# Tuning a minibinder against an Actinomycetes arsenate reductase

Target, arsenate reductase (possibly a single domain of it): MDLPLADDWVTTACTLPTAEQPLRVAEFDAVFASSLRQLSRPDRSTAELRLSPPAGTSYGELRAVVADLTERETRCCSFFSFALADEGEHLLVRITVPPTQVAVLDALATRAQPPHE

Starting binder, 76 residues: MTDEEYLARIERIAREMLDSPLYRPAAEKELRTLRLYLEKNRGDPEARREINERQLAIMLYLRERYRERRRRRARQ

Here is the predicted structure of the unmutated complex.
């Protein structure tokens, strides 16, 4: 784990427009830490996340959690576009933003990466 | 509430989620975050209070998400 992002907390919080910003960030962190297997950037405005359930969690449960979280995020930050697709035992999440919001997507993608070992 | 009381409460909440592969890593991360921030802010009681309150709010929120998922699984 990288050092806590005390200043980055503020930066990440400022990309979420509601009083719930720190809470939803923590929920995304939960999904990333438990289930994110691969992240790629097909272009500057798009991120693709490949998720799989951790041992003891069904695919259906993972999909339900992610669908609920992304739906709530869209209500808060409508510039995010989330598309969920089933890919065998993997859940593919495509995140798209307008070109004016690339910096926000960059921040999300950076936060999704675990600290190096 | 003292720093010790905050930590004990946050740890108790985290233990409730230990049986969840989805939520255990997040609970552990938030505990590590709490400890690191408190260490970085030795001698600043106001910052420590704000850190404790924020991490407690986050942990309570995670617990509510965990409990909601448990309820939905039981219903199905």
């Amino acid at each position: 784990m990288d050092l806590p992002l005390a200043d980055d907390w503020v930066t990440t919080a400022c990309t979420l427009p509601t009083a719930e910003q720190p809470l939803r960030v923590a929920e995304f962190d939960a999904v990333f830490a438990s289930s994110l297997r691969q992240l790629s950037r097909p272009d500057r405005s798009t991120a693709e996340l490949r998720l799989s359930p951790p041992a003891g969690t069904s695919y259906g449960e993972l999909r339900a959690v992610v669908a609920d979280l992304t739906e709530r995020e869209t209500r808060c930050c409508s510039f995010f576009s989330f598309a969920l697709a089933d890919e065998g035992e993997h859940l593919l999440v495509r995140i798209t933003v307008p070109p004016t919001q690339v910096a926000v997507l960059d921040a999300l993608a950076t936060r999704a990466q675990p600290p190096h070992e | 509430m003292t720093d010790e009381e905050y930590l004990a409460r946050i740890e108790r909440i985290a233990r409730e989620m230990l049986d969840s592969p989805l939520y255990r890593p997040a609970a552990e991360k938030e505990l590590r975050t709490l400890r690191l921030y408190l260490e970085k802010n030795r001698g600043d009681p106001e910052a420590r209070r704000e850190i404790n309150e924020r991490q407690l709010a986050i942990m309570l929120y995670l617990r509510e998400r965990y409990r909601e998922r448990r309820r939905r699984r039981a219903r199905q």

The site is mostly helical. Target P22, L23, A26 and A30 offer a nonpolar surface beside acidic E27 and D29, while another stretch presents E61, V65 and R72. The target's N-terminus and its P54–T57 loop complete the site.

The binder meets that loop with P21 and L22. Its helix 2 places A26 against target A30, K29 against target D29 and Y37 against target P4. Helix 3 contributes R54, Y61, L62, R65, R69 and R73. All structures and binding effects here are predictions, not measurements. Each mutant is built on the best design so far, called the working design, and compared with it.

## The binder's loop and flanking helices

The first mutant, L22R with Y37R, scores below the starting design. Binder L22 originally rests against target P54 and T57, and Y37 against target P4. Both nonpolar contact residues become long, charged ones, which may suit proline surfaces less well. The mutant has no reliable modelled placement, however, and neither mutation can be singled out.

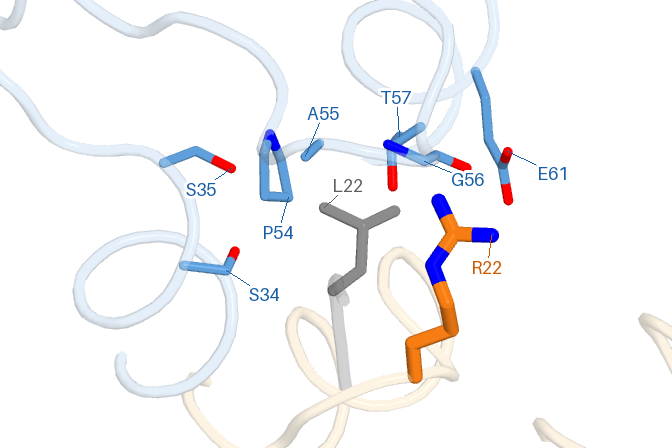
L22R overlaid on the starting pose, with the old side chain gray, the new one orange, and target residues including P54 and T57 blue. The close-ups each come from a single predicted structure, whose polar contacts are dashed; only those that persist from model to model count as bonds in the text.

R69A with R73K is predicted to be advantageous, and both mutations enter the working design. Binder R69 lay against target V65, which the alanine only grazes. K73 forms a salt bridge with target E61, where arginine merely packed, and binder R65 gains a salt bridge to target D68. Better charge pairing plausibly outweighs the lost packing.

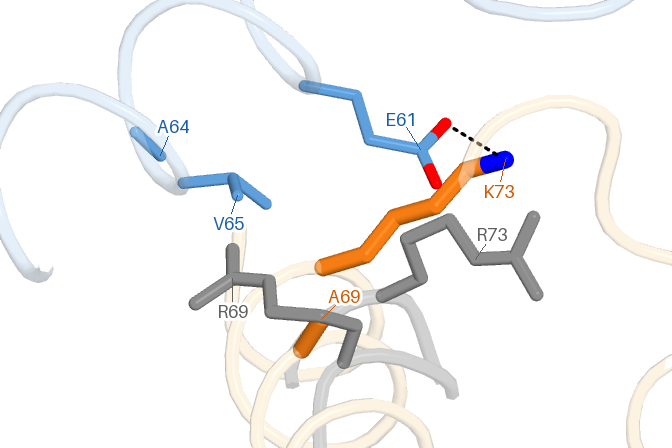
R69A and R73K beside target E61, A64 and V65.

## The central face and the adjoining loop

Combining R54F and Y61H gives a better predicted binder, and both are kept. In the working design, binder R54 hydrogen-bonds to the backbone of target P4 and contacts P4 and P22. Phenylalanine gives up that bond and lies against target L3 and P22.

Binder H61 retains the tyrosine's packing against target L23 and E27 and its hydrogen bond to E27, but not its bond to target R72. Elsewhere, binder E50 and K73 gain packing against target M1 and E61 respectively, while binder I58 leaves target L23. A compact polar ring appears sufficient at position 61, though the gain belongs to the pair.

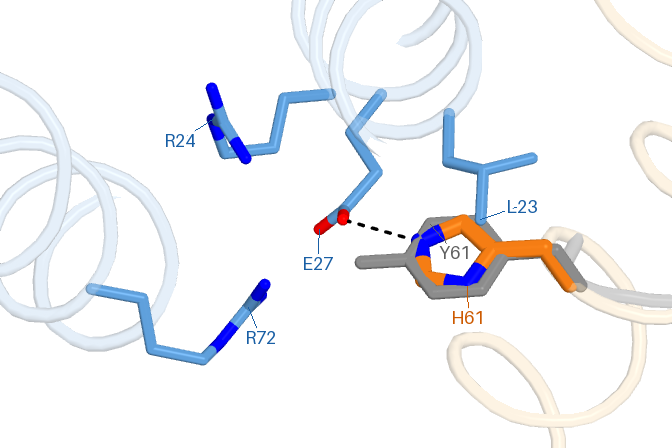
Y61H among target L23, R24, E27 and R72.

For R65H with R72N, the predicted effect is strongly negative. Binder R65 lies along target E27 and pairs with target D68, despite the nearby positive charge of target R72. The binder's own R72 only brushes target A64, V65 and D68. The mutant cannot be placed with confidence, but I suspect position 65, since a shorter, mostly neutral histidine would struggle to keep the salt bridge.

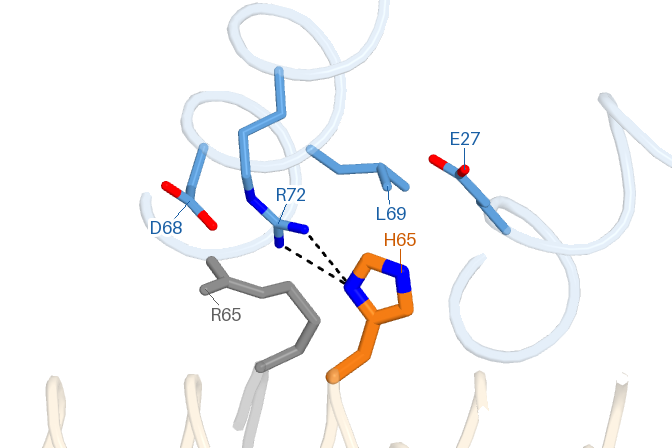
R65H with target E27, D68, L69 and R72.

L22V plus L62K scores far below the working design. The binder's L22 normally contacts target P54 and T57, and its L62 covers target A26. No dependable complex emerges after the mutations. Valine has less reach, and lysine brings a charge to a small nonpolar patch, so either could be costly.

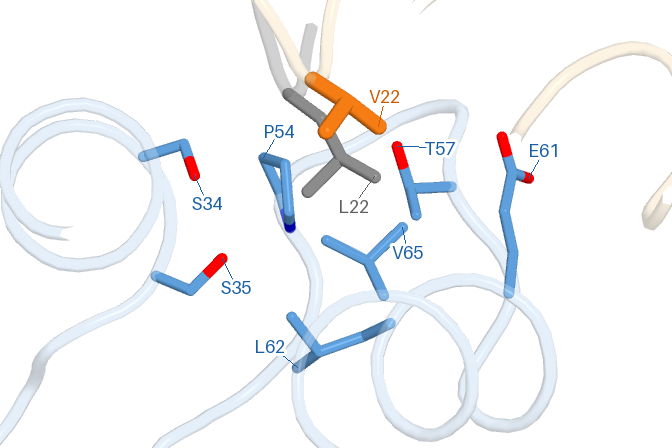
L22V superimposed on the earlier pose, near target P54, T57 and E61.

The mutant carrying P25D and H61Y is a much poorer predicted binder. Binder P25 sits against target A33 and S34, while H61 engages target L23 and E27. Aspartate replaces a rigid nonpolar ring with a charge, and tyrosine restores the bulkier starting residue. The resulting binding mode is uncertain, leaving the cause open.

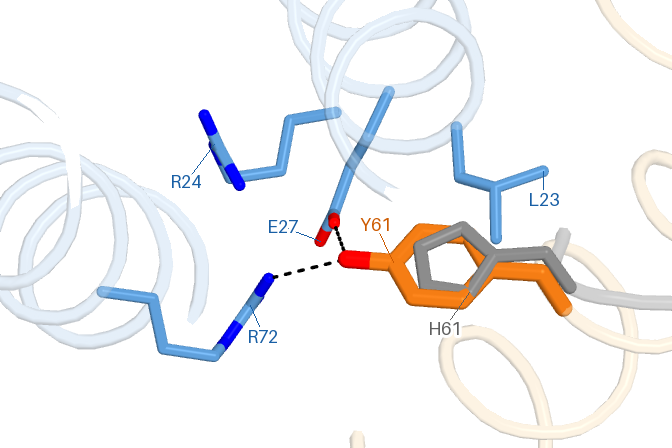
H61Y alongside target L23, R24, E27 and R72.

E30W together with R65A is predicted to be severely damaging. Binder E30 is close to the like-charged target D29, so replacing it could relieve repulsion, but tryptophan demands considerable room. Alanine, meanwhile, removes the side chain that reaches target E27 and D68. Without a trustworthy pose, crowding and lost contacts are both possible explanations.

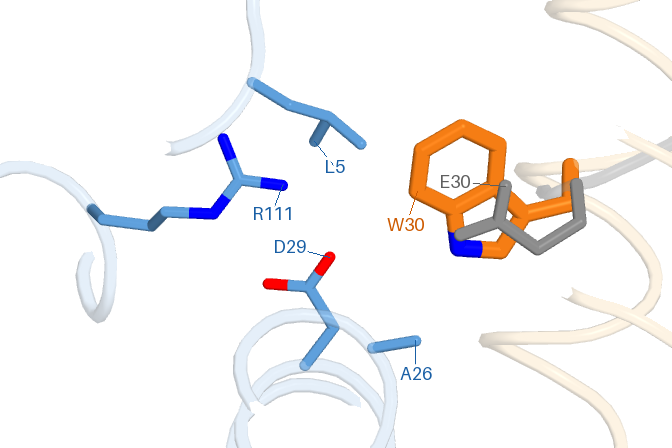
E30W near target L5, A26, D29 and R111.

With L22E and H61N, the design scores far below the working one. Glutamate puts a charge where binder L22 meets target P54 and T57. Asparagine can hydrogen-bond, but lacks the ring that binder H61 lays against target L23 and E27. Lost packing is a reasonable guess, although the mutant's own contacts are unresolved.

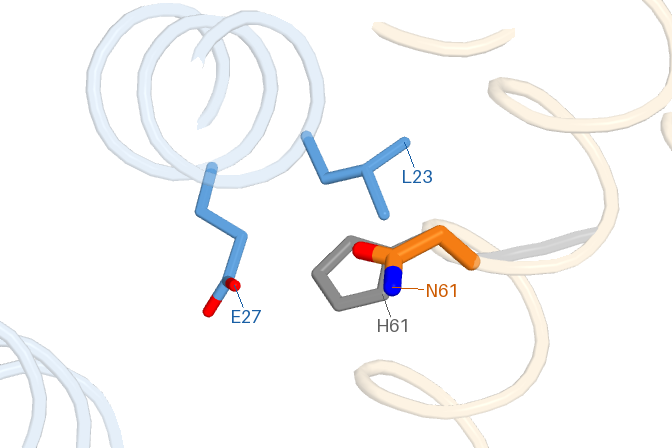
H61N mapped onto the earlier pose beside target L23 and E27.

Pairing D3E with H61Y has a large negative predicted effect, and no convincing complex results. Binder D3 has no steady target contact and its mutation is conservative, so suspicion falls on replacing the histidine at target L23 and E27. Tyrosine did fit there in the starting design, so any preference for histidine may depend on the mutations adopted since.

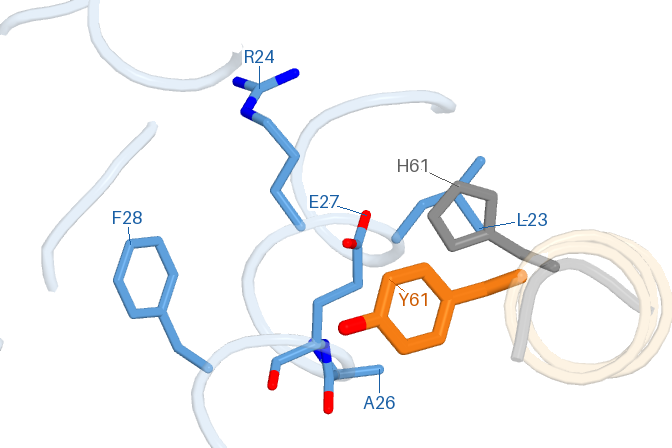
H61Y laid over the earlier pose, with target L23, A26, E27 and F28.

P21V with R72M makes a far poorer predicted binder. Binder P21 nestles against target P54 and G56, whereas binder R72 is only marginally involved. Proline restricts the backbone as well as supplying a contact, so valine might loosen the loop. The mutant's placement is too uncertain to confirm this.

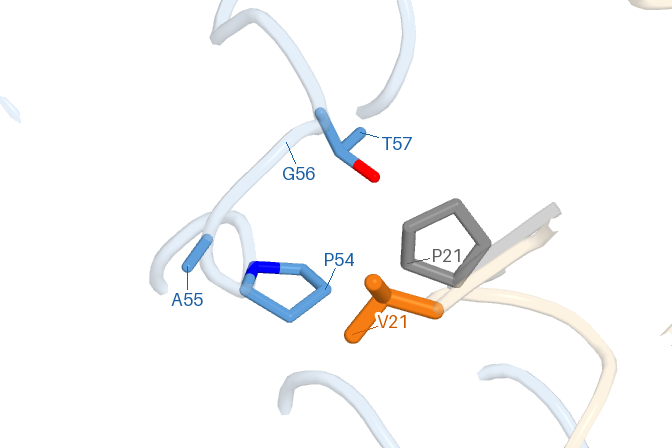
P21V facing target P54, A55, G56 and T57.

P21I and R65W together are predicted to be highly damaging. Isoleucine removes the same backbone constraint opposite target P54 and G56, and tryptophan cannot reproduce binder R65's salt bridge to target D68. No clear binding mode is found. Extra hydrophobic bulk seems a poor substitute for this pair of residues.

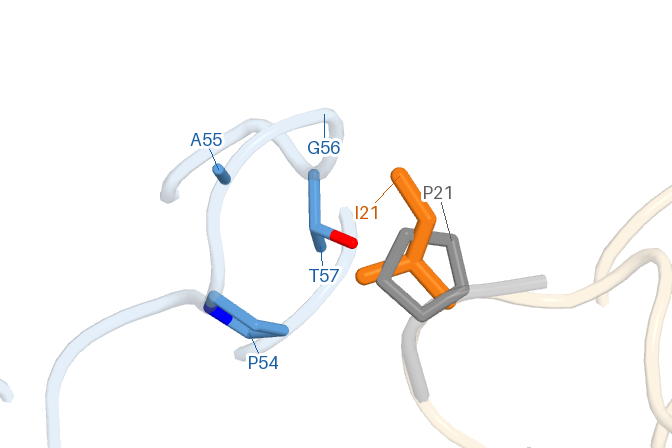
P21I set onto the earlier pose at the target's P54–T57 loop.

## Around the target's N-terminus

Y37R with F54Y scores above the working design, and both mutations carry forward. Binder Y37 lay against target L3 and P4, while arginine only skims P4. At binder position 54, the ring keeps target P22 and trades L3 for P4. These contacts do not readily explain the gain. Since Y37R is accommodated here, L22R becomes the likelier culprit in the first mutant, though the backgrounds differ.

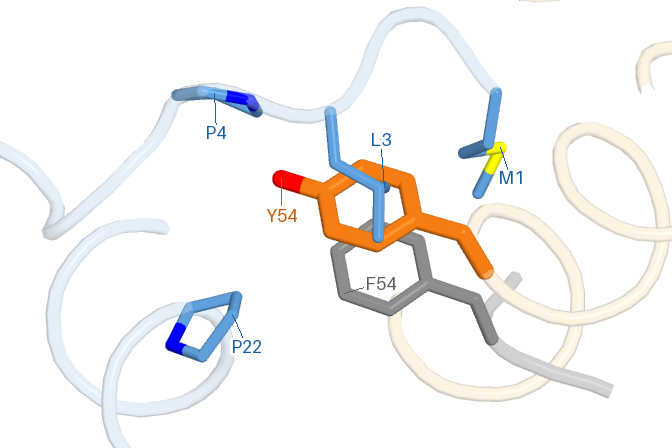
F54Y with target M1, L3, P4 and P22.

The predicted effect of A47F plus Y54L is strongly negative. Binder A47 adjoins target M1, and Y54 covers target P4 and P22. Phenylalanine may be too large for the alanine's space, or leucine may fit the prolines poorly. There is no reliable arrangement of the mutant to distinguish these ideas.

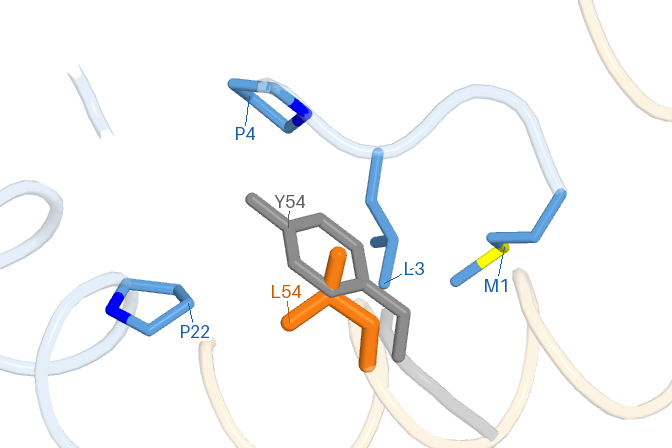
Y54L overlaid on the earlier pose near target M1, L3, P4 and P22.

Y54Q with A69V is a better predicted binder and becomes the working design. Binder Q54 makes only glancing contact with target P4 and P22, where tyrosine packed. Binder V69 now rests against target E61, whereas alanine hardly reached target V65. Binder L22 also loses its packing against target P54. The valine's new contact may drive the gain, and an aromatic residue at position 54 is evidently dispensable in this setting.

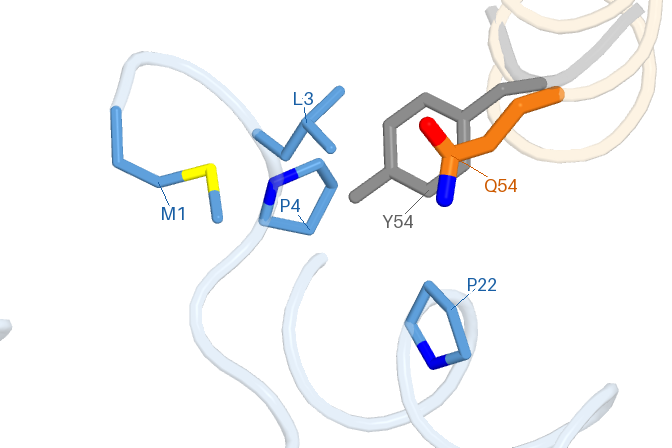
Y54Q beside target M1, L3, P4 and P22.

## The target's E61 helix, central face and loop

The combination of L36Y and V69K scores far below the working design. Binder L36 scarcely reaches target D2, while tyrosine settles against target M1. Binder K69 exchanges valine's packing against target E61 for a salt bridge to it, and also contacts target V65. This looks favorable, so the contacts do not explain the drop. One possibility is that binder K73 already pairs with target E61, leaving little benefit for another lysine.

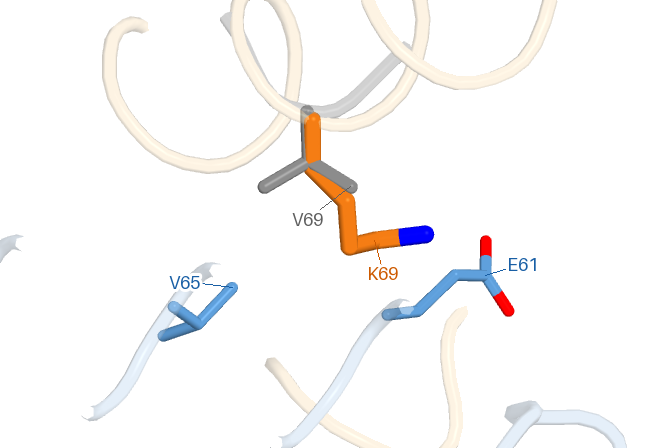
V69K next to target E61 and V65.

P21M with L62F is predicted to be very damaging. Methionine only brushes target A55, G56 and T57, where proline fitted against P54, A55 and G56. Binder F62 contacts target E27 instead of A26.

Other contacts shift too. Binder P25 leaves target A33 and S34, and binder E68 approaches the like-charged target D68. On the favorable side, binder R65 pairs with that aspartate, binder R72 meets target A64, and binder E30 moves away from target D29. The pattern suggests that the binder has shifted at the expense of its loop and helix 2 packing.

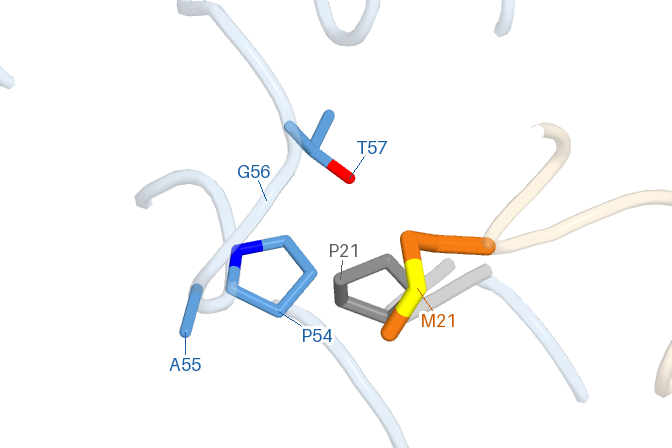
P21M opposite target P54, A55, G56 and T57.

R65I plus K73S yields a much poorer predicted binder. Binder I65 preserves the packing against target E27 and removes a positive charge near target R72. Binder S73 barely reaches target E61, so the lysine's salt bridge is gone. That loss is the most visible explanation, although removing the arginine may also matter.

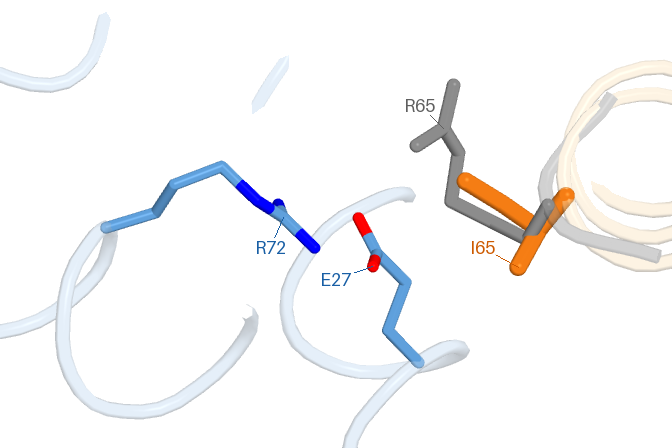
R65I with target E27 and R72.

For P21E with H61Y, the predicted effect is large and negative. The mutations alter both the proline against target P54, A55 and G56 and the histidine against target L23 and E27. The mutant has no well-defined pose. Its outcome agrees with the other replacements of P21 and H61 without separating their contributions.

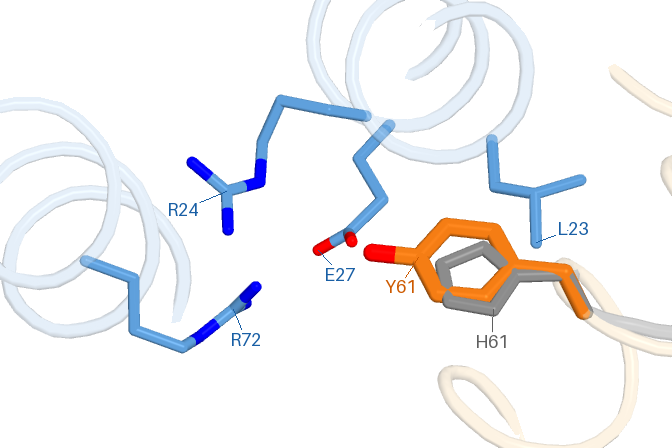
H61Y superimposed on the earlier pose among target L23, R24, E27 and R72.

## The interface as a whole

The best design is the one reached with Y54Q and A69V. Relative to the start it carries Y37R, R54Q, Y61H, R69V and R73K, and it is a far better predicted binder, with a confidently modelled interface.

Final sequence: MTDEEYLARIERIAREMLDSPLYRPAAEKELRTLRLRLEKNRGDPEARREINEQQLAIMLHLRERYREVRRRKARQ

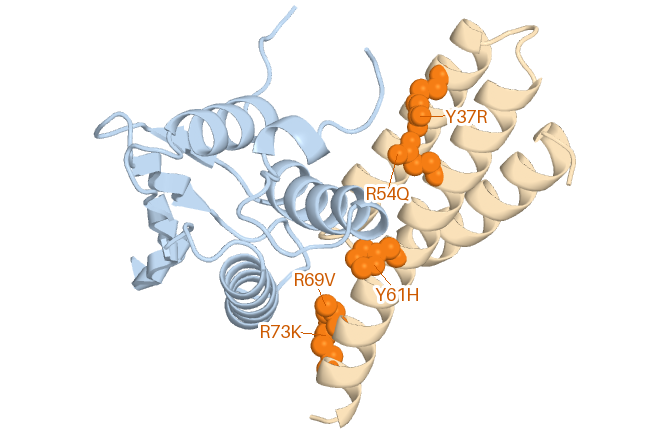
The final complex, with the target pale blue, the binder pale orange, and side chains that differ from the start as orange spheres.

Because every mutant changes two residues, the preferences at single positions remain inferences. At the center, the predictions favor a compact hydrogen-bonding ring, binder H61, against target L23 and E27. Around it, binder I58 and L62 provide aliphatic packing against target P22 and A26, and binder Y23 and A26 cover target A30. Rigid prolines appear to suit binder positions 21 and 25, facing the target's P54–G56 segment and its A33 and S34 respectively.

The predictions also favor positive side chains opposite the target's acids. In the final model, binder K73 pairs with target E61, K29 with target D29, and R37 with target D2, while binder R65 lies along target E27. A small nonpolar residue is favored at binder position 69. Position 54 is more permissive, with phenylalanine, tyrosine and glutamine each appearing in an improved design, though leucine does not.

The models argue against replacing binder P21, L22, H61, L62 or R65, since every mutant that does so scores lower. They also disfavor the mutants that shorten K73 to serine, put lysine at position 69, or add aromatic bulk at binder positions 30, 36 or 47. The favored binder combines compact packing with well-placed salt bridges.